# Mutating a minibinder against an ArsR/SmtB transcription factor

The target was an ArsR/SmtB family transcription factor from Bacillaceae: MKLANCASDITEDQLKHVYHKVHQTNTSSVSNLFKVLADPTRVKIAQALTIEDELCVCDVAAIMEVSVATASHHLRTLKQYGLTNVRKQGKISYYSLDDHHIVRLIQMAVEHEEKLEALS

The starting design was a 66-residue minibinder: GPSSGLLDSMADFLEEELPEALRKKDPKRLRIVFAIAIIFVIILKKNGYSEEEIAEFVRRIEEALQ

Co-folded model of the target and the binder:
């Protein structure tokens, strides 16, 4: 821990406690969760999956107007962070939202945002 | 099992922040708070909260928006 020469209202023991707690926690996973949801394309993919129960990678690419490789990358990122599941049928991968609670939260977010935009 | 205090703290935060974002007509804040809500569900699932606990958590969010 590096101590700075600055005015401070907390004790060295309090500072060491905070330092230890922060360095015990791997916050990169939390940071990545926020980054996953901050991407407009990934939010639109999630919205599409509330409308259709599942979509193959090619259909997602068509809906999002991106390459299949790009759509696949977004869907794998969503899966890595717990937002989607994948079901394989032959060579085709079908993605769905992992949990009906996540579906409902996305639906509520879209619904209330549309209401706010209509009022402005 | 997991502490019910964590779930309640998360719900308390959302019950305060969601109505406030609606009252202020702030769509950017609303989007951020909903993103936090989705992240909270993922965290609760990873920390072993039951389906019933998560369902009640989501119900509290829904009621806060009425």
């Amino acid at each position: 821990m590096k101590l700075a020469n600055c005015a401070s209202d907390i004790t060295e023991d309090q500072l060491k406690h905070v330092y230890h707690k922060v360095h015990q926690t791997n916050t990169s996973s939390v940071s990545n969760l926020f980054k996953v949801l901050a991407d407009p394309t990934r939010v639109k993919i999630a919205q599409a999956l509330t409308i259709e129960d599942e979509l193959c990678v090619c259909d997602v690419a068509a809906i999002m107007e991106v390459s299949v490789a790009t759509a696949s990358h977004h869907l794998r990122t969503l899966k890595q962070y717990g937002l989607t599941n994948v079901r394989k049928q032959g060579k085709i991968s079908y993605y769905s939202l992992d949990d009906h609670h996540i579906v409902r939260l996305i639906q509520m977010a879209v619904e209330h945002e549309e209401k706010l935009e209509a009022l402005s | 099992g997991p502490s019910s205090g964590l779930l309640d703290s998360m719900a308390d935060f959302l019950e305060e922040e969601l109505p406030e974002a609606l009252r202020k007509k702030d769509p950017k804040r609303l989007r951020i708070v909903f993103a936090i809500a989705i992240i909270f569900v993922i965290i609760l699932k990873k920390n072993g909260y039951s389906e019933e606990e998560i369902a009640e958590f989501v119900r509290r969010i829904e009621e806060a928006l009425q």

The site on the target is mostly helical. One stretch runs from Ser29 to Ala38 and includes the hydrophobic Leu33, Phe34 and Leu37. Another runs from His100 to Leu119 and mixes hydrophobic side chains with histidines and charged residues. Tyr81 and the loop residues Leu83, Asp98 and Asp99 complete the surface.

Every structure and binding outcome here was computed, not measured. A script chose the mutations, and each mutant was compared with the parent, meaning the best design up to that point. The first parent, the starting design, could not be placed on the target with confidence.

## A35Y+I61V

A35Y+I61V rendered the binder neither more nor less potent in the prediction. In the mutant, Tyr35 on the binder's second helix lay against target Val43, and Val61 on its third helix met target Leu105. These hydrophobic contacts brought no advantage, so the parent stayed.

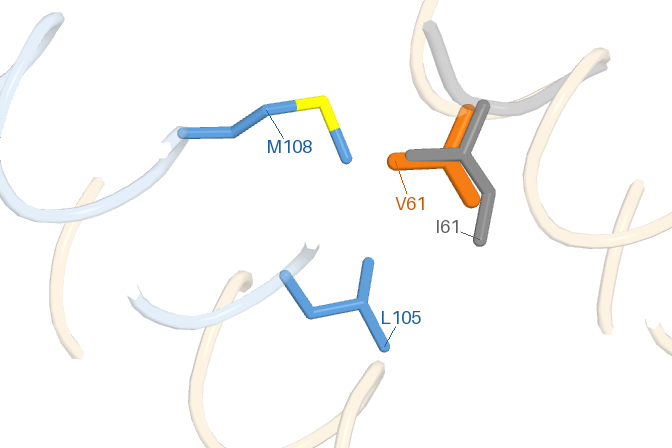
I61V near target Leu105 and Met108, with the old side chain in gray, the new one in orange and target residues in blue. In every panel, a dashed line is a polar contact in that particular model; only those that persist from model to model count as bonds in the text.

## K25R

K25R was a probable wash for binding. The arginine, in a binder loop, rested on target Leu116. The swap preserved a long, positively charged side chain, and it was not kept.

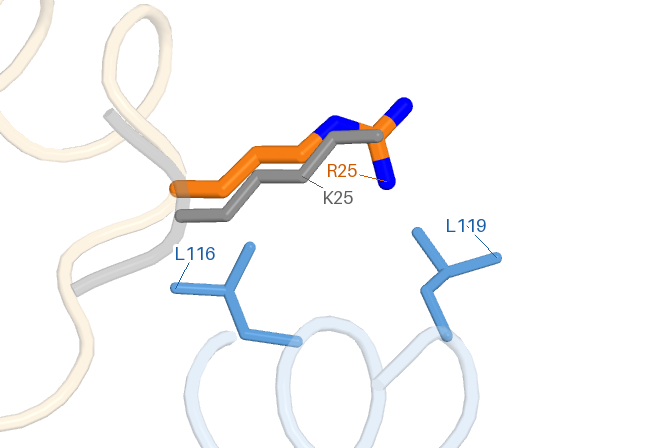
K25R beside target Leu116 and Leu119.

## A37R

The prediction was that A37R weakened binding. Neither parent nor mutant settled into a reliable pose, so no contacts explain the loss. The binder's second helix kept Ala37.

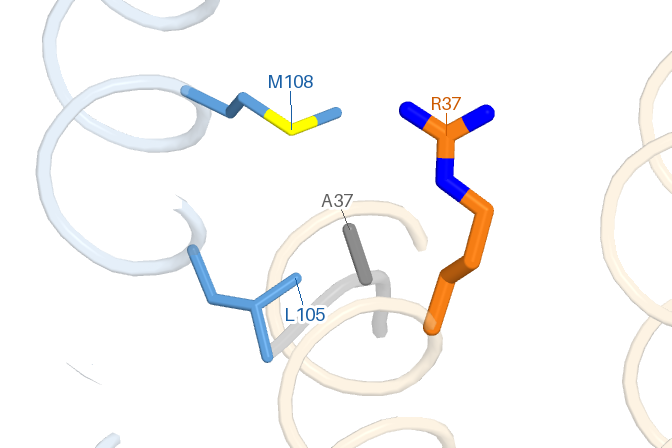
A37R with target Leu105 and Met108.

## I39A+L65A

The I39A+L65A mutant was classed as affinity-enhancing in the model and became the parent. The binder now had a credible pose, with Ala39 in its second helix against target Leu33 and Phe34, and Ala65 in its third against target His112. Trimming bulky side chains may have let the helices sit closer to the target, though neither mutation was tested alone.

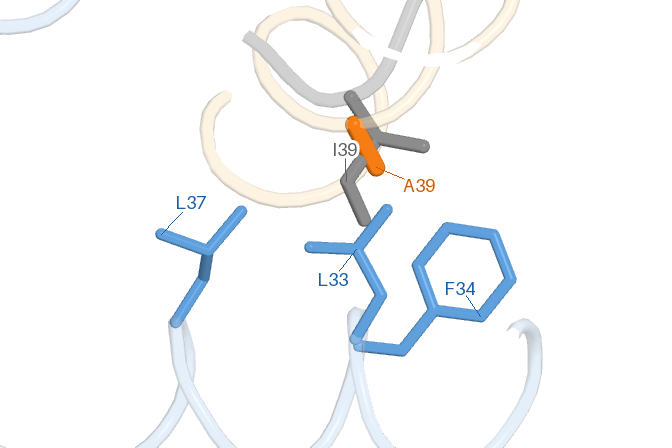
I39A among target Leu33, Phe34 and Leu37.

## L22N+A37I

L22N+A37I made the binder far less potent in the prediction and was discarded. In the parent, Leu22 on the first helix had leaned on target His112, and Ala37 on target Leu105. The mutant had no dependable pose. Asparagine may have been too polar for the first contact, or branched isoleucine too bulky for the second.

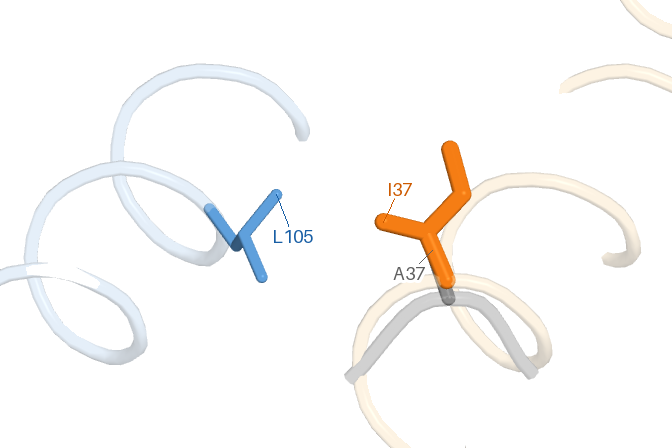
A37I next to target Leu105.

## A55E

A55E was a probable improvement in binding and was carried forward. Ala55, on the binder's third helix, had only grazed target His101. Glutamate packed against that histidine, hydrogen-bonded to it (including through backbone) and formed a salt bridge with target Arg104.

These gains apparently outweighed the costs: binder Glu51 lost its hydrogen bond to His101, Glu62 stopped packing on Arg104, and Arg59 came close to that arginine's like charge.

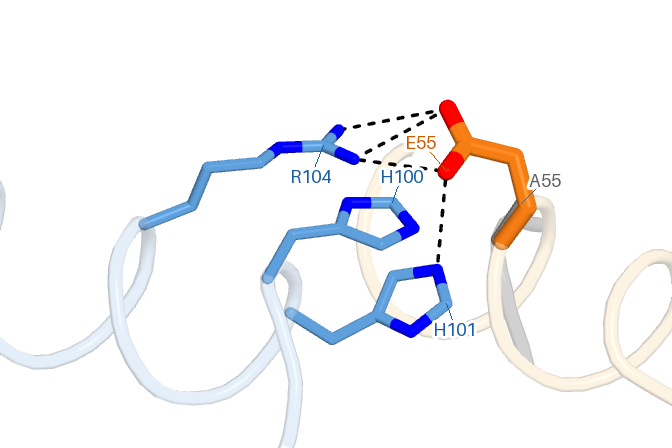
A55E with target His100, His101 and Arg104.

## A35I+E51D

The model suggested that A35I+E51D strengthened binding, and the pair joined the parent. Binder Ala35 had touched target Leu37, while isoleucine reached Ala38 as well. Binder Ile42 also picked up target Leu33. On the third helix, Asp51 lost the hydrogen bond Glu51 had made to target His100 and remained near the like-charged Asp99. Fuller hydrophobic packing is a plausible explanation, but the two mutations were not separated.

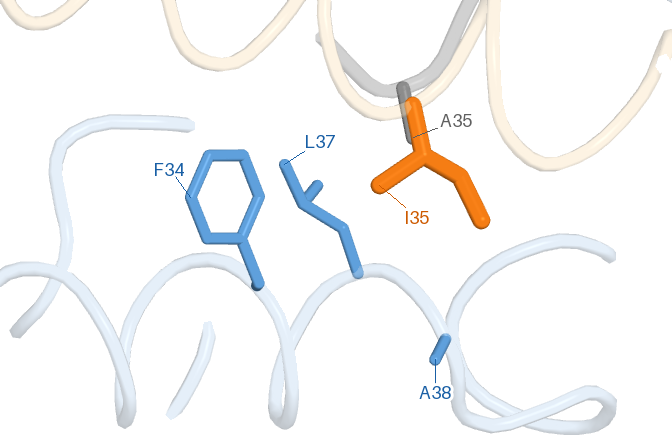
A35I beside target Phe34, Leu37 and Ala38.

## K25R

On this parent, K25R was classed as affinity-neutral in the prediction. The binder's lysine had lain across target Leu116 and Leu119, whereas arginine met only Leu116. The missing contact seemed to matter little, and lysine stayed.

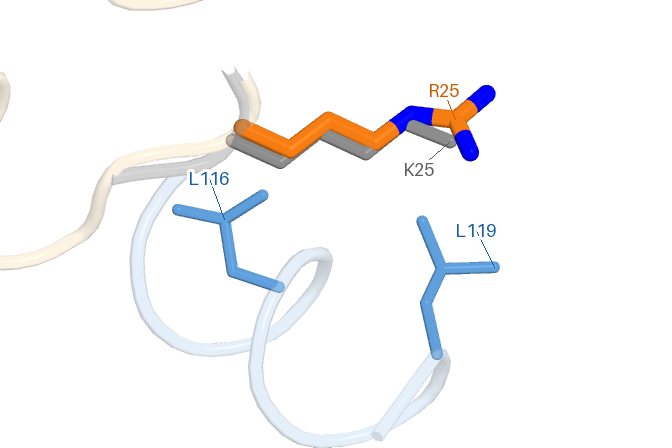
K25R with target Leu116 and Leu119.

## I36N+E55F

I36N+E55F left the binder less potent in the model and was dropped. Binder Asn36 still touched target Phe34, as isoleucine had, but put a polar amide against an aromatic ring. Phe55 packed on target His101 without glutamate's hydrogen bonds or its salt bridge to Arg104.

Elsewhere, binder Asp51 gained a hydrogen bond to His101 and Ala65 packed on target His112, while Ile35 lost target Ala38. Losing the Glu55 network probably hurt, although Asn36 may have contributed.

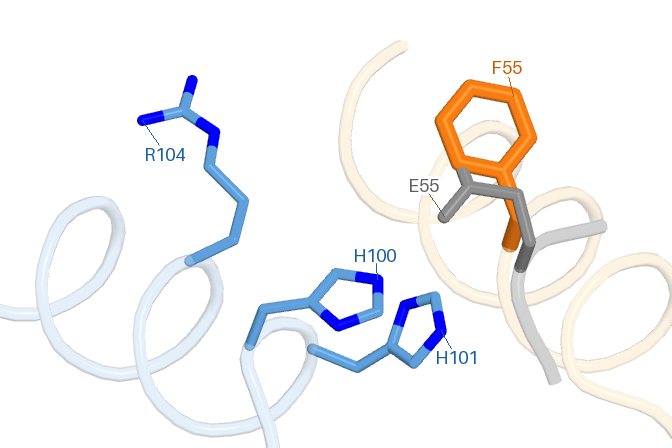
E55F with target His100, His101 and Arg104.

## K46L

K46L was a probable impairment to binding and was not retained. Lys46, on the binder's second helix, had just brushed target Tyr81. Leucine made no lasting contact with the target, and binder Ile35 slipped off target Ala38. Leucine may have been too short to reach the target from here.

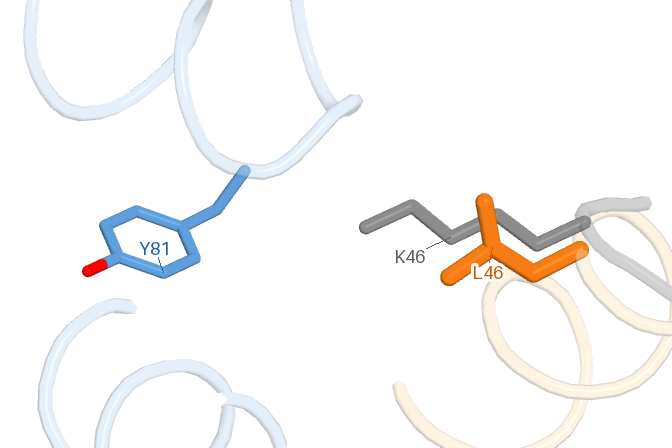
K46L near target Tyr81.

## K46W

K46W was expected to strengthen binding and became part of the parent. Where the binder's lysine had skimmed Tyr81, tryptophan packed against target Ser29, Leu33 and Tyr81. Its broad ring apparently spanned a patch that neither lysine nor leucine could cover. Binder Ile35 lost target Ala38 here too, so that loss alone is unlikely to explain the leucine result.

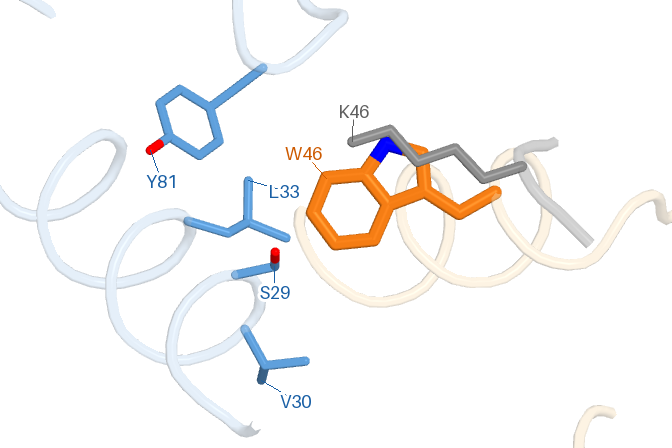
K46W among target Ser29, Val30, Leu33 and Tyr81.

## V58D+A65N

The V58D+A65N mutant was classed as strongly affinity-reducing in the model and was rejected. On the binder's third helix, Val58 had packed on target His101, and Ala65 had lightly touched target Met108 and His112. With both replaced, the pose became uncertain. Burying aspartate's charge in place of valine would be costly, but the larger, polar Asn65 could also have been responsible.

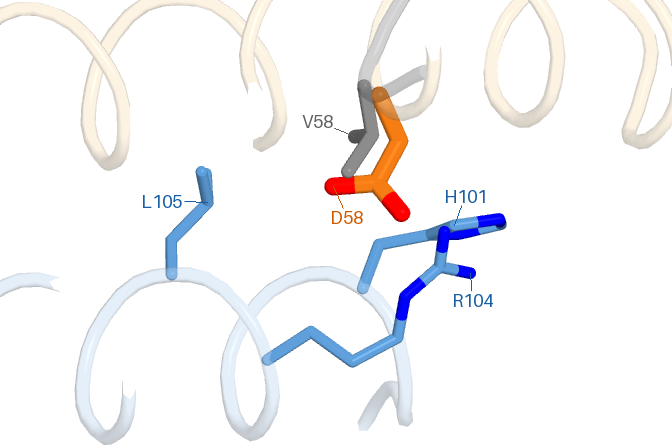
V58D, laid onto the parent's pose, with target His101, Arg104 and Leu105.

## E62V

E62V rendered the binder far less potent in the prediction, so glutamate stayed. From the third helix, Glu62 had formed a salt bridge with target Arg104 and packed on target Met108. Valine kept only the methionine contact. This points to the charge pair as important, though valine's poorer fit to a helical backbone may have added to the loss.

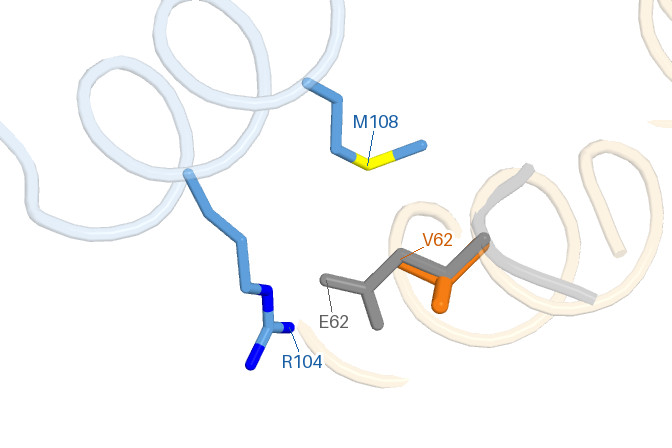
E62V with target Arg104 and Met108.

## P27F+D51N

P27F+D51N probably impaired binding and was set aside. Pro27, in the binder's second helix, had rested on target Leu116, and phenylalanine extended to Glu113 and Glu117 as well. Asn51 removed the like-charge pairing with target Asp99 and grazed His101. Binder Ala65 gained packing on target His112, while Lys25 lost target Leu119.

The contacts do not clearly explain the decline. Proline may have helped to start the helix, or an aromatic ring may have been a poor neighbor for the glutamates.

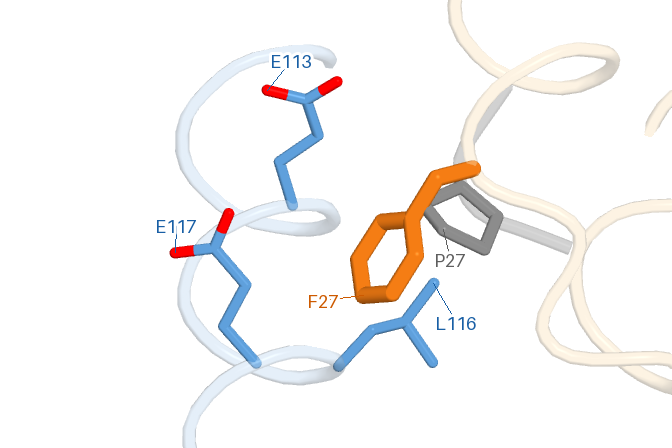
P27F beside target Glu113, Leu116 and Glu117.

## F34H

The calculation indicated that F34H strengthened binding, and it was kept. The binder's Phe34, in the second helix, had packed on target Met108, Ala109 and His112. Histidine gave up Met108, kept the other two and added a hydrogen bond to His112.

Binder Leu30, Ile35 and Ile38 also gained packing on target Leu116, Ala38 and Ile106, respectively, while binder Glu62 lost Met108. A smaller ring with a polar partner may have let the whole helix seat better.

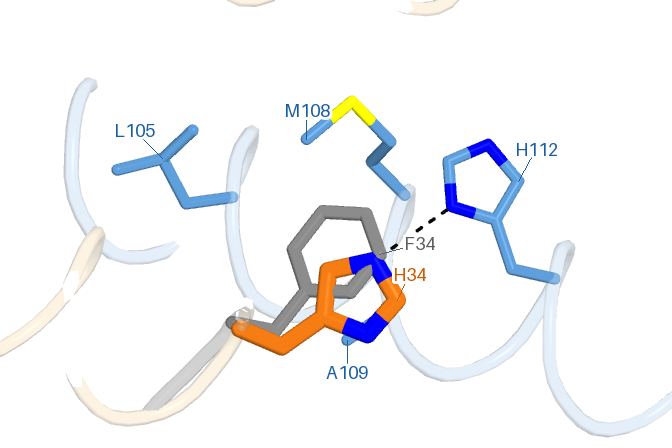
F34H with target Leu105, Met108, Ala109 and His112.

## R59E

R59E was classed as affinity-neutral in the prediction and was not adopted. Reversing a charge near target Arg104 might sound useful, but both side chains at this third-helix position made only glancing contact with it. Position 59 was probably too peripheral for its charge to count.

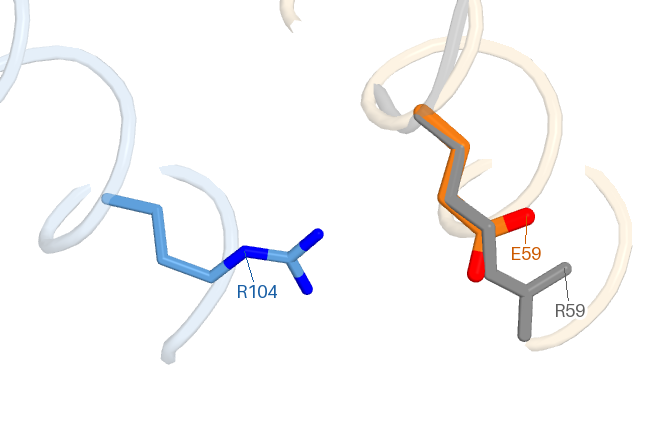
R59E near target Arg104.

## R31K

R31K left the binder's predicted potency about the same, and arginine stayed. Arg31, on the second helix, had formed a salt bridge with target Glu113, which lysine scarcely reached. Binder Leu30 also lost target Leu116. This salt bridge seemed dispensable, at least while the position remained positive.

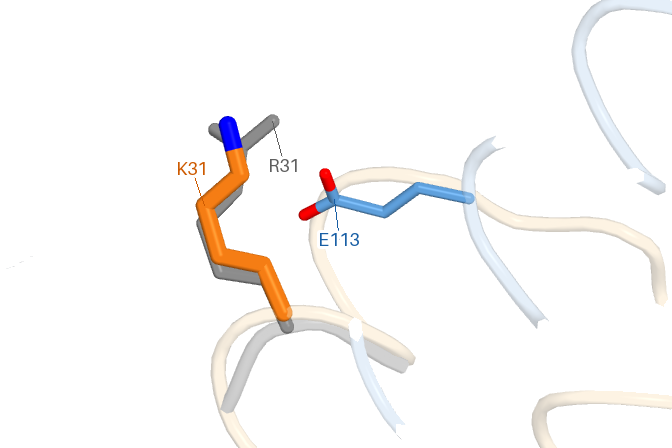
R31K beside target Glu113.

## K25R

K25R was a probable wash for binding against this parent too. Lysine and arginine both lay on target Leu116 and Leu119, presumably through the hydrocarbon parts of their side chains. The binder's loop kept its lysine.

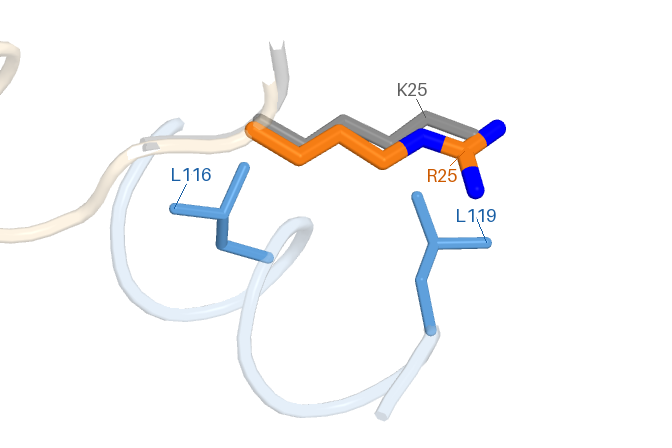
K25R against target Leu116 and Leu119.

## The final design

The best design overall carried F34H+A35I+I39A+K46W+E51D+A55E+L65A. It had a confidently modeled interface and was predicted to bind far better than the starting design.

Its sequence was: GPSSGLLDSMADFLEEELPEALRKKDPKRLRIVHIIAIAFVIILKWNGYSDEEIEEFVRRIEEAAQ

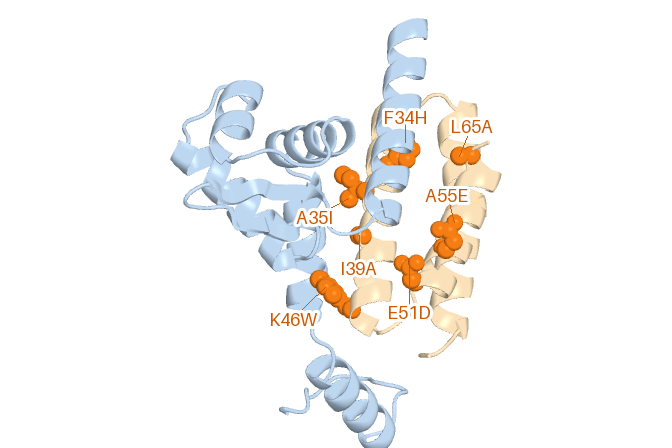
The final complex, with the target in pale blue, the binder in pale orange and the side chains that differ from the start as orange spheres.

## What this target wants from a binder

The predictions favored a hydrophobic second helix with carefully sized side chains. Binder Ile35, Ile36, Ile38, Ala39, Ile42 and Ile43 covered the surface around target Leu33, Phe34, Leu37 and Leu105. Position 46 did best with a large aromatic reaching target Leu33 and Tyr81, and position 34 with a histidine hydrogen-bonding to target His112. Alanine was favored at binder positions 37, 39 and 65, although much of that evidence came from paired mutations.

On the third helix, the predictions favored glutamates at 55 and 62, both pairing with target Arg104, and a nonpolar Val58 against target His101 and Leu105. Binder Lys45 also formed salt bridges with target Asp98 and Asp99, but was never varied. Swaps between charged residues at binder positions 25, 31 and 59 made little difference.

The models argued against replacing either of those glutamates with a hydrophobic residue, enlarging Ala37 or putting leucine at 46. Mutants with polar residues at the binder's packing positions 22, 36 or 58 also fared worse, though each carried a second mutation.